Reshaping a minibinder against an iron dependent repressor

The target is an iron dependent repressor from Halanaeroarchaeum, and the sequence used may be just one domain of it.

Target sequence: MTSREQRSTRTLPNRNAGNYLRTILTESESRSTEIRPGRLSDVLGVTPPSVSQMLEKLEDTGYANHKPYGGITLTDKGEQIARHLQWRTCVFEAFFSSHFDVELTDTQSYRASFELPDSLLVSMSECLDMPCRHECDDRVWPGDCPDCDGVTA

Starting binder, a 90-residue minibinder: SEHIREQMRSMLEVVRRYNSSGDEEEKRRLFEEIRRLLDELARDLEELEPESERERAMRRVFKSLREQFESLSPEETAAALRAILELFLQ

The site on the target is mostly helical. It includes the aromatic residues F92, F95, F96 and F100, the nonpolar L116, P117, L120, M124 and C127, and the polar H99, E115, S119 and S123. The binder meets it mainly with helices 3 and 4. Residues numbered above 90 are always the target's, and lower numbers are the binder's unless stated otherwise.

All structures here are computed, and each verdict on binding is a prediction from a modelled interface, not a measurement. Every mutant is made from, and compared with, the best design so far, called the reference.

1. What does R60V/K63R, in helix 3, do to the starting design? Prediction: the mutant scores above it and becomes the reference. R60 forms a salt bridge with the target's E126 and rests on C127. V60 gives up the bridge and packs against S123 and C127, while V61 gains contact with L120. Position 63 has no steady contact as either lysine or arginine. A compact nonpolar side chain may suit this spot better than a long charged one, though the two swaps are not separated.

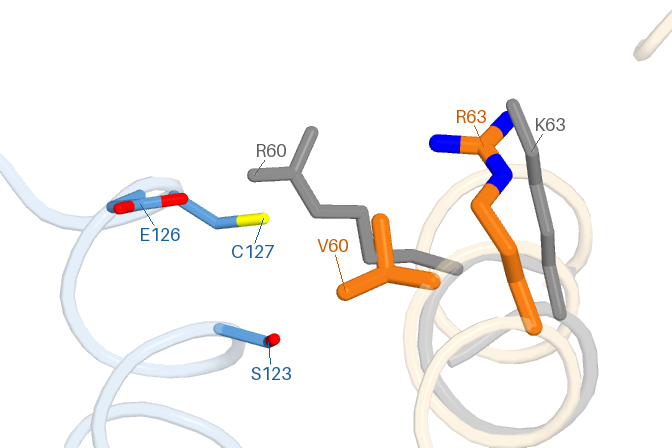
R60V/K63R near the target's S123, E126 and C127, with old side chains in gray, new ones in orange and target residues in blue. In every panel, a dashed line is a polar contact in that particular model; the discussion ignores those that don't recur across predictions.

2. How does E53D/L65F/L72N, in helix 3 and the following loop, compare? Prediction: it scores far below the reference. The model cannot place this mutant with confidence, so its contacts are unknown. In the reference, E53 grazes the target's H99, L65 packs against L120 and L72 against P117. A bulky ring at 65 or a polar amide at 72 could each upset a nonpolar contact.

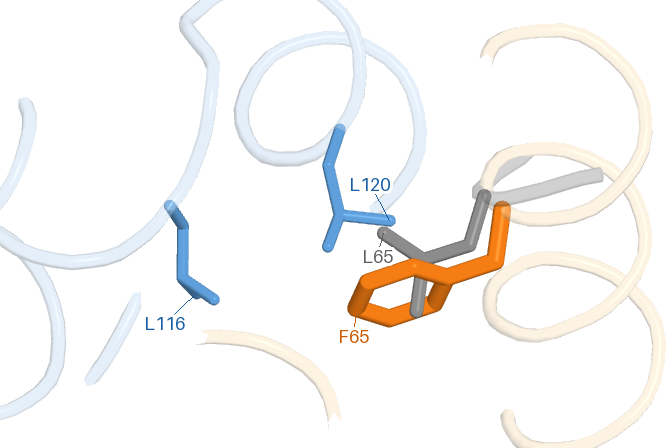
L65F beside the target's L116 and L120.

3. What follows from A79H/A80F/L87W, all in helix 4? Prediction: the combination is strongly deleterious, and no reliable pose emerges. Both alanines lie lightly against the target around E115, and L87 packs on F92 and F96. Every swap adds a large ring, so crowding is a plausible cause, although no single one can be blamed.

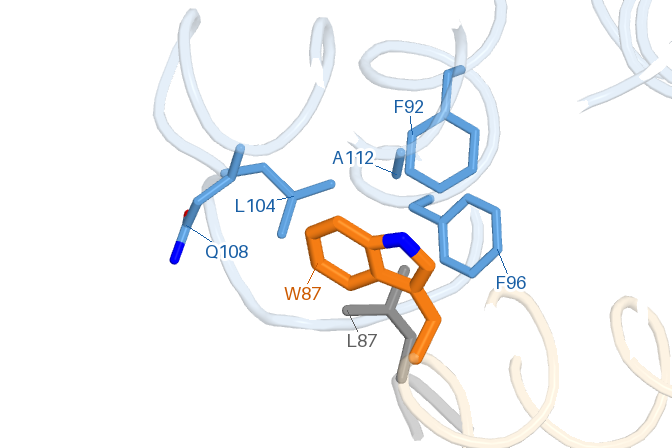
L87W with the target's F92, F96, L104, Q108 and A112.

4. Where does E53L/R54M/V61F, in helix 3, rank? Prediction: far below the reference. L53 and M54 both pack against the target's H99, and M54 keeps the contact with F100. F61 still touches L120 but loses the contact V61 makes with F95. Elsewhere V60 leaves S123 and I84 picks up F92. The added nonpolar contacts evidently do not make up for whatever is disturbed.

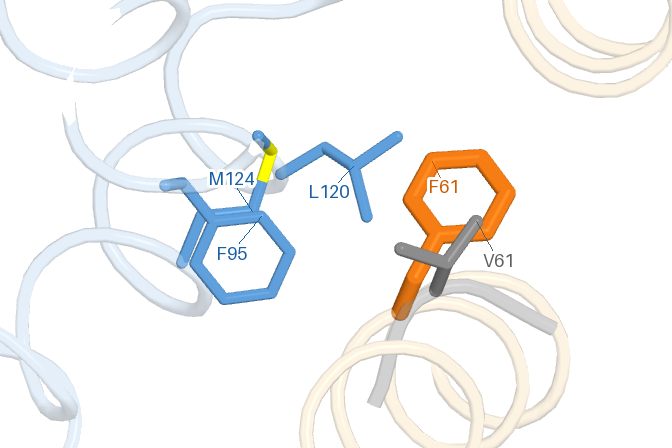
V61F, one swap of this mutant, with the target's F95, L120 and M124.

5. What does V61F do alone? Prediction: it too scores far below the reference. Again position 61 loses the target's F95, V60 loses S123 and I84 gains F92. This one swap is therefore enough to produce a large drop. Valine sits between F95 and L120, and a phenyl ring probably cannot fit there without shifting the helix.

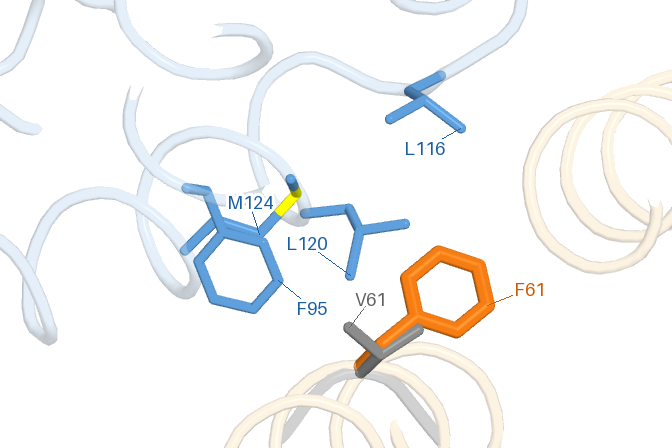
V61F among the target's F95, L116, L120 and M124.

6. How does V61I/S64Q, in helix 3, fare? Prediction: the pair is deleterious, and the reference stays. I61 keeps the target's F95 and L120 and also reaches M124. Q64 preserves the serine's hydrogen bond to S123 and adds packing against it. These contacts do not explain the drop, and the mutant cannot show whether one swap or the pairing is responsible.

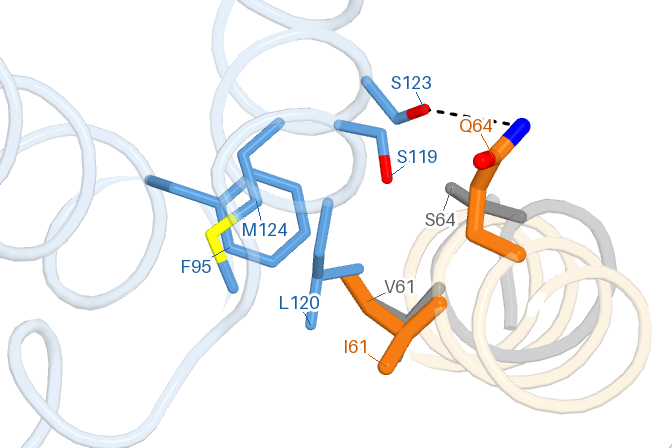
V61I/S64Q with the target's F95, S119, L120, S123 and M124.

7. What is the effect of E53D/L65A, in helix 3? Prediction: the mutant scores far below the reference, with no dependable placement on the target. Alanine is probably too short to replace the packing of L65 against L120. Mutants with a larger and a smaller residue at 65 have now both fallen, suggesting that leucine fits well. Both also carry E53D, however, so that swap remains a suspect.

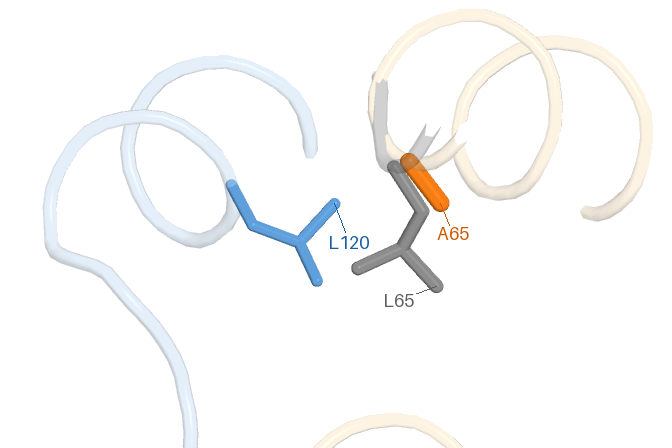
L65A opposite the target's L120.

8. What happens with A57G, in helix 3? Prediction: the swap is beneficial, and this mutant becomes the reference. A57 packs against the target's F95, H99 and F100, whereas glycine only brushes them. In exchange, the backbone of R54 forms a hydrogen bond with the backbone of H99, and V60 gains F95. Glycine usually costs a helix some stability, but here removing a methyl group seems to let the helix settle closer to the target.

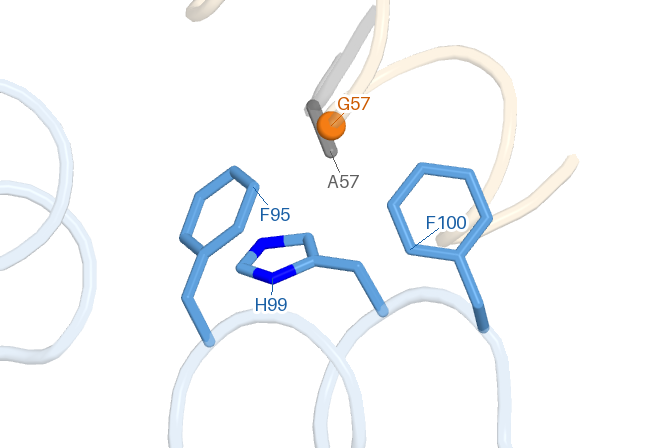
A57G facing the target's F95, H99 and F100.

9. How does R56N/A80D, in helices 3 and 4, compare? Prediction: it is strongly deleterious, leaving the model unsure where the binder sits. R56 only skims the target's H99, while A80 lies close to E115, L116 and P117. An aspartate there would put negative charge beside a glutamate and nonpolar side chains. That is a reasonable explanation, but R56N may also contribute.

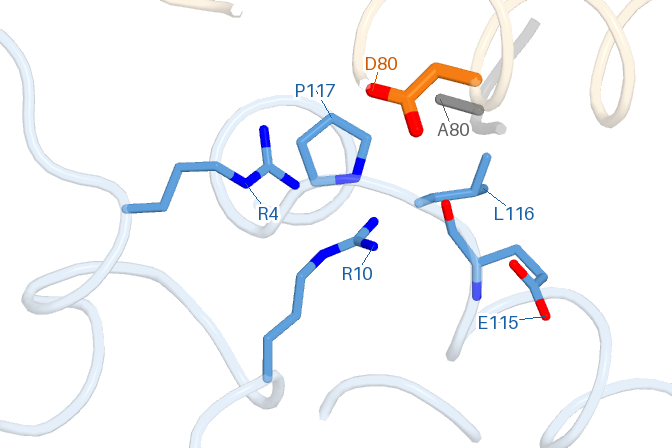
A80D near the target's E115, L116, P117, R4 and R10.

10. What comes of E53Y/E76P/F88Y, spread over helices 3 and 4? Prediction: the mutant ranks far below the reference. Y53 keeps contact with the target's H99, P76 grazes E115 instead of the target's R10, and Y88 touches F96 as well as F100. Yet M58 loses F100, V60 loses F95 and Q68 loses S119. These scattered losses suggest that helix 3 is less well seated, perhaps because of a hydroxyl among aromatic rings or a proline in the neighbouring helix.

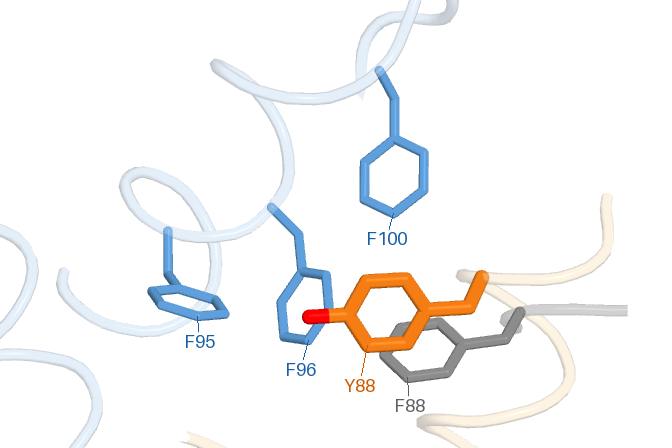
F88Y with the target's F95, F96 and F100.

11. Where does S64A/E76N, in helices 3 and 4, land? Prediction: it scores far below the reference. A64 packs against the target's L120 but cannot make the serine's hydrogen bond to S123. N76 loses the glutamate's faint contact with the target's R10, and V60 again comes off F95. The missing hydrogen bond is a likely cost, though the lost charge at 76 could matter too.

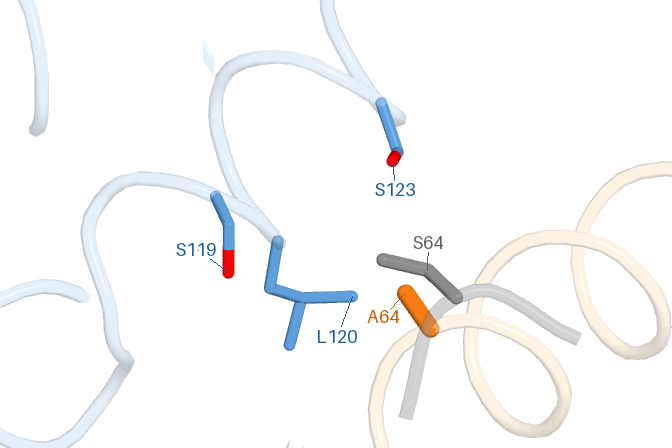
S64A beside the target's S119, L120 and S123.

12. What does S64Q/Q68D/I84V, in helices 3 and 4, do? Prediction: the mutant scores above the reference and replaces it. Q64 keeps the hydrogen bond to the target's S123 and lies along S119, L120 and S123. D68 forms a hydrogen bond to S119, where Q68 only packed. V84 retains L116 but lets go of L120, and L65 gains P117. Polar partners appear to suit the two serines, but the credit belongs to the set. S64Q also appears in the lower-scoring mutant 6, so its value may depend on its neighbours.

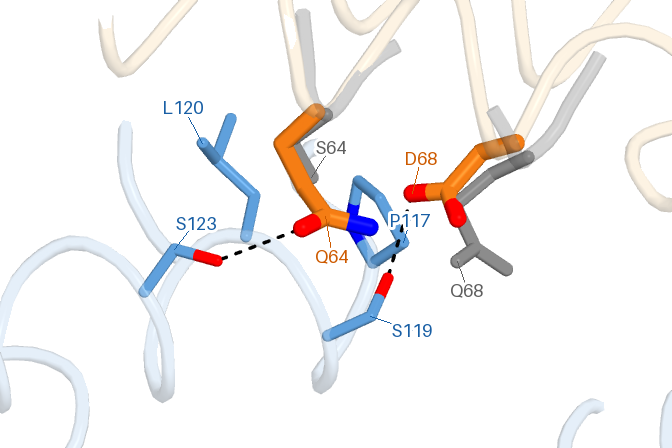
S64Q/Q68D with the target's P117, S119, L120 and S123.

13. How does V61I/S71D, in helix 3, fare? Prediction: the pair is neutral, and the reference is kept. I61 adds the target's F96, F100 and M124 to the valine's F95 and L120, while V84 loses L116. Position 71 has no steady contact before or after. Isoleucine seems tolerable in this setting, but touching more residues brings no predicted gain.

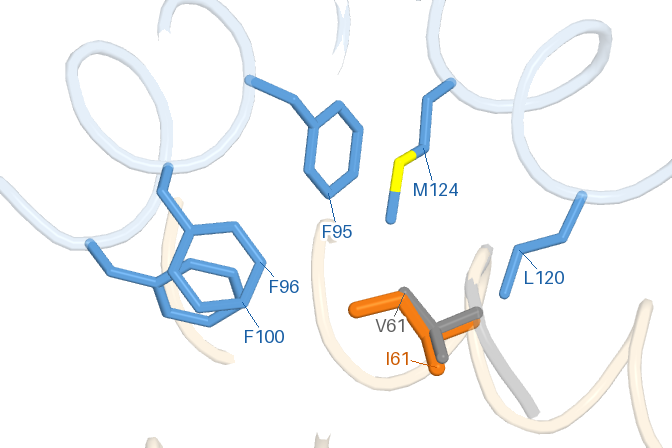
V61I among the target's F95, F96, F100, L120 and M124.

14. What is the effect of F69L/S71D/T77V, in helices 3 and 4? Prediction: the mutant scores about level with the reference and is not carried forward. None of these positions holds a steady contact with the target in either design, which probably explains why changes in size, charge and polarity pass with so little effect.

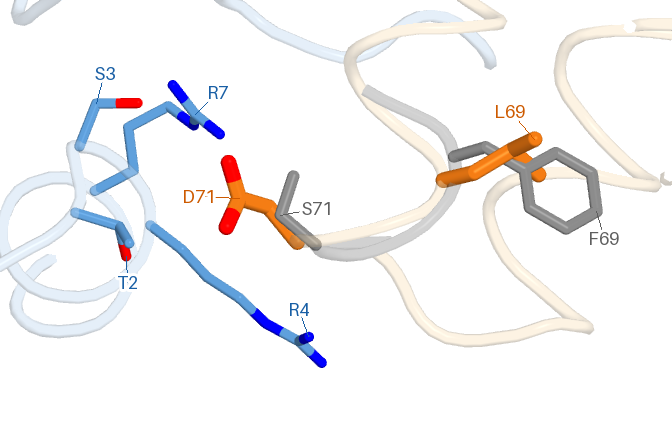
S71D and F69L, shown with the target's T2, S3, R4 and R7.

15. What follows from G57Y/V60I/D68L, all in helix 3? Prediction: the set is strongly deleterious, and the binder has no trustworthy pose. Tyrosine puts a large ring where glycine lies close to the target's F95, H99 and F100. Isoleucine enlarges the residue that fits against F95, S123 and C127, and leucine cannot hydrogen bond to S119. A clash at 57 would agree with mutant 8, but is not isolated here.

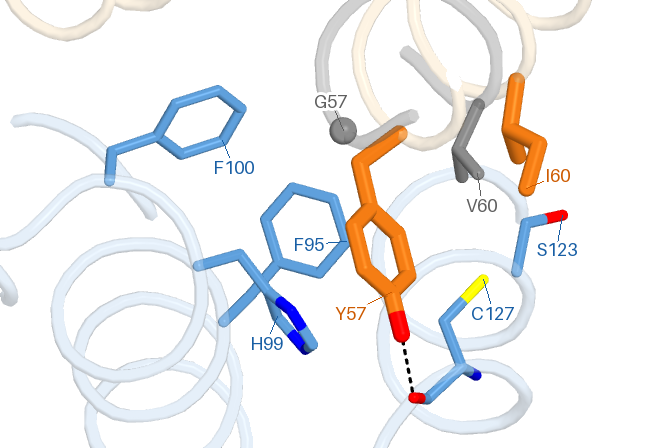
G57Y/V60I with the target's F95, H99, F100, S123 and C127.

16. What does S71D do alone? Prediction: it is neutral, so the reference stands. Neither serine nor aspartate engages the target steadily. This makes it unlikely that S71D hides a large effect of the other swaps in mutants 13 and 14.

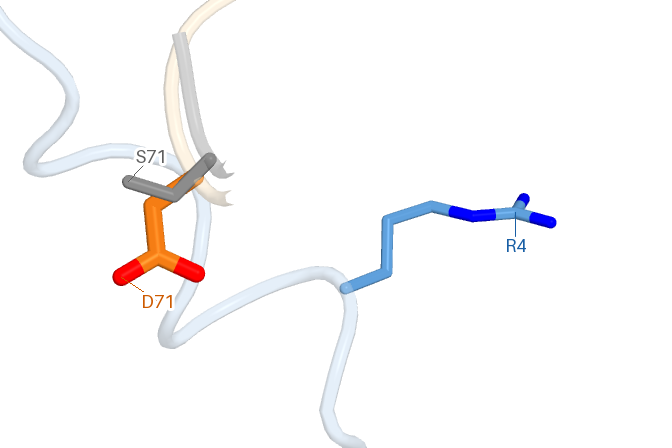
S71D, shown with the target's R4.

17. How does R56P/V61A/A80L, in helices 3 and 4, compare? Prediction: it scores far below the reference. The binder adopts a different pose, in which A61 meets the target's F100 instead of F95 and L120. L80 lightly touches F96, L116, L120 and M124, and P56 has no steady contact. A proline within the helix, lost packing at 61 and extra bulk at 80 could each encourage the move.

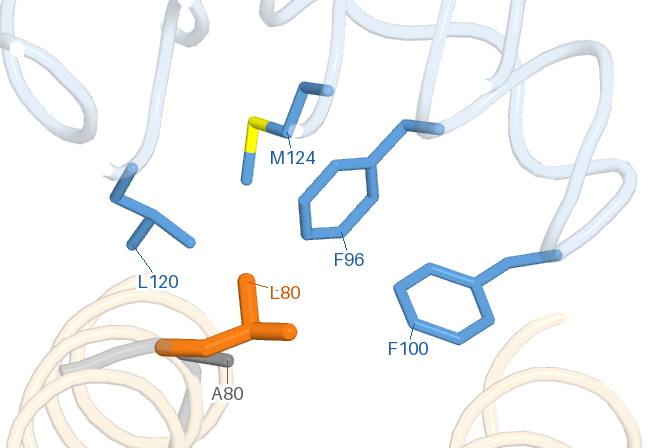
A80L with the target's F96, F100, L120 and M124, the old binder laid onto the new pose.

18. What happens with E53S/M58A, in helix 3? Prediction: the score is essentially unchanged, and the reference is kept. S53 packs against the target's H99 as the glutamate does. A58 keeps only a trace of the methionine's contact with F100, while A80 gains packing on L116. Neither long side chain seems essential, although the new contact may offset a loss.

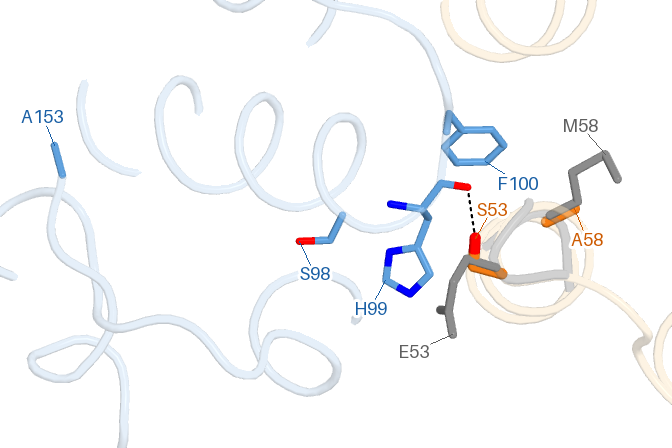
E53S/M58A near the target's S98, H99, F100 and A153.

The best design overall is mutant 12, which carries A57G/R60V/K63R/S64Q/Q68D/I84V. It scores far above the starting design, and its interface is predicted with confidence.

Final sequence: SEHIREQMRSMLEVVRRYNSSGDEEEKRRLFEEIRRLLDELARDLEELEPESERERGMRVVFRQLREDFESLSPEETAAALRAVLELFLQ

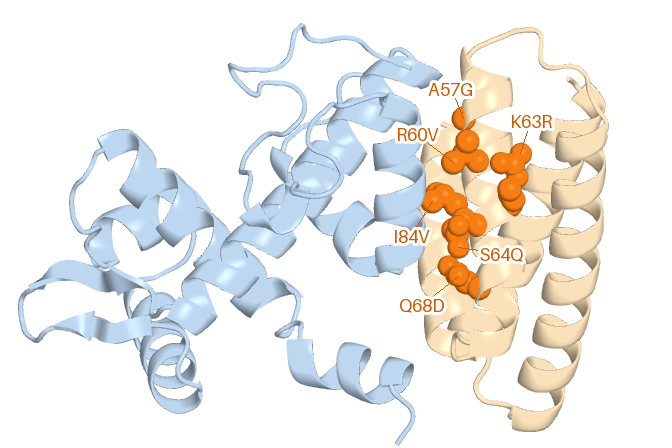
The whole final complex, with the target in pale blue, the binder in pale orange and side chains that differ from the start as orange spheres.

Against this target, the predictions favor a close fit of modest side chains along helix 3. Glycine at 57 goes with a backbone hydrogen bond from R54 to the target's H99. Valines at 60 and 61 cover F95, C127 and L120, and leucines at 65 and 72 cover L120 and P117. The target's serines are matched by hydrogen-bonding partners, Q64 for S123 and D68 for S119. On helix 4, V84 meets L116, L87 and F88 pack against the aromatic cluster of F92, F96 and F100, and E76 hydrogen bonds to the target's S8. Positions 69, 71 and 77 appear tolerant, as do serine at 53 and alanine at 58 together.

The clearest thing the predictions disfavor is phenylalanine at 61. On the weaker evidence of combined swaps, they also argue against a large ring at 57, bulk or negative charge at 80, resizing L65, prolines in the binding helices, and nonpolar replacements at 64 or 68. Overall they favor side chains that let the helices sit snugly on the target over those that simply touch more of it.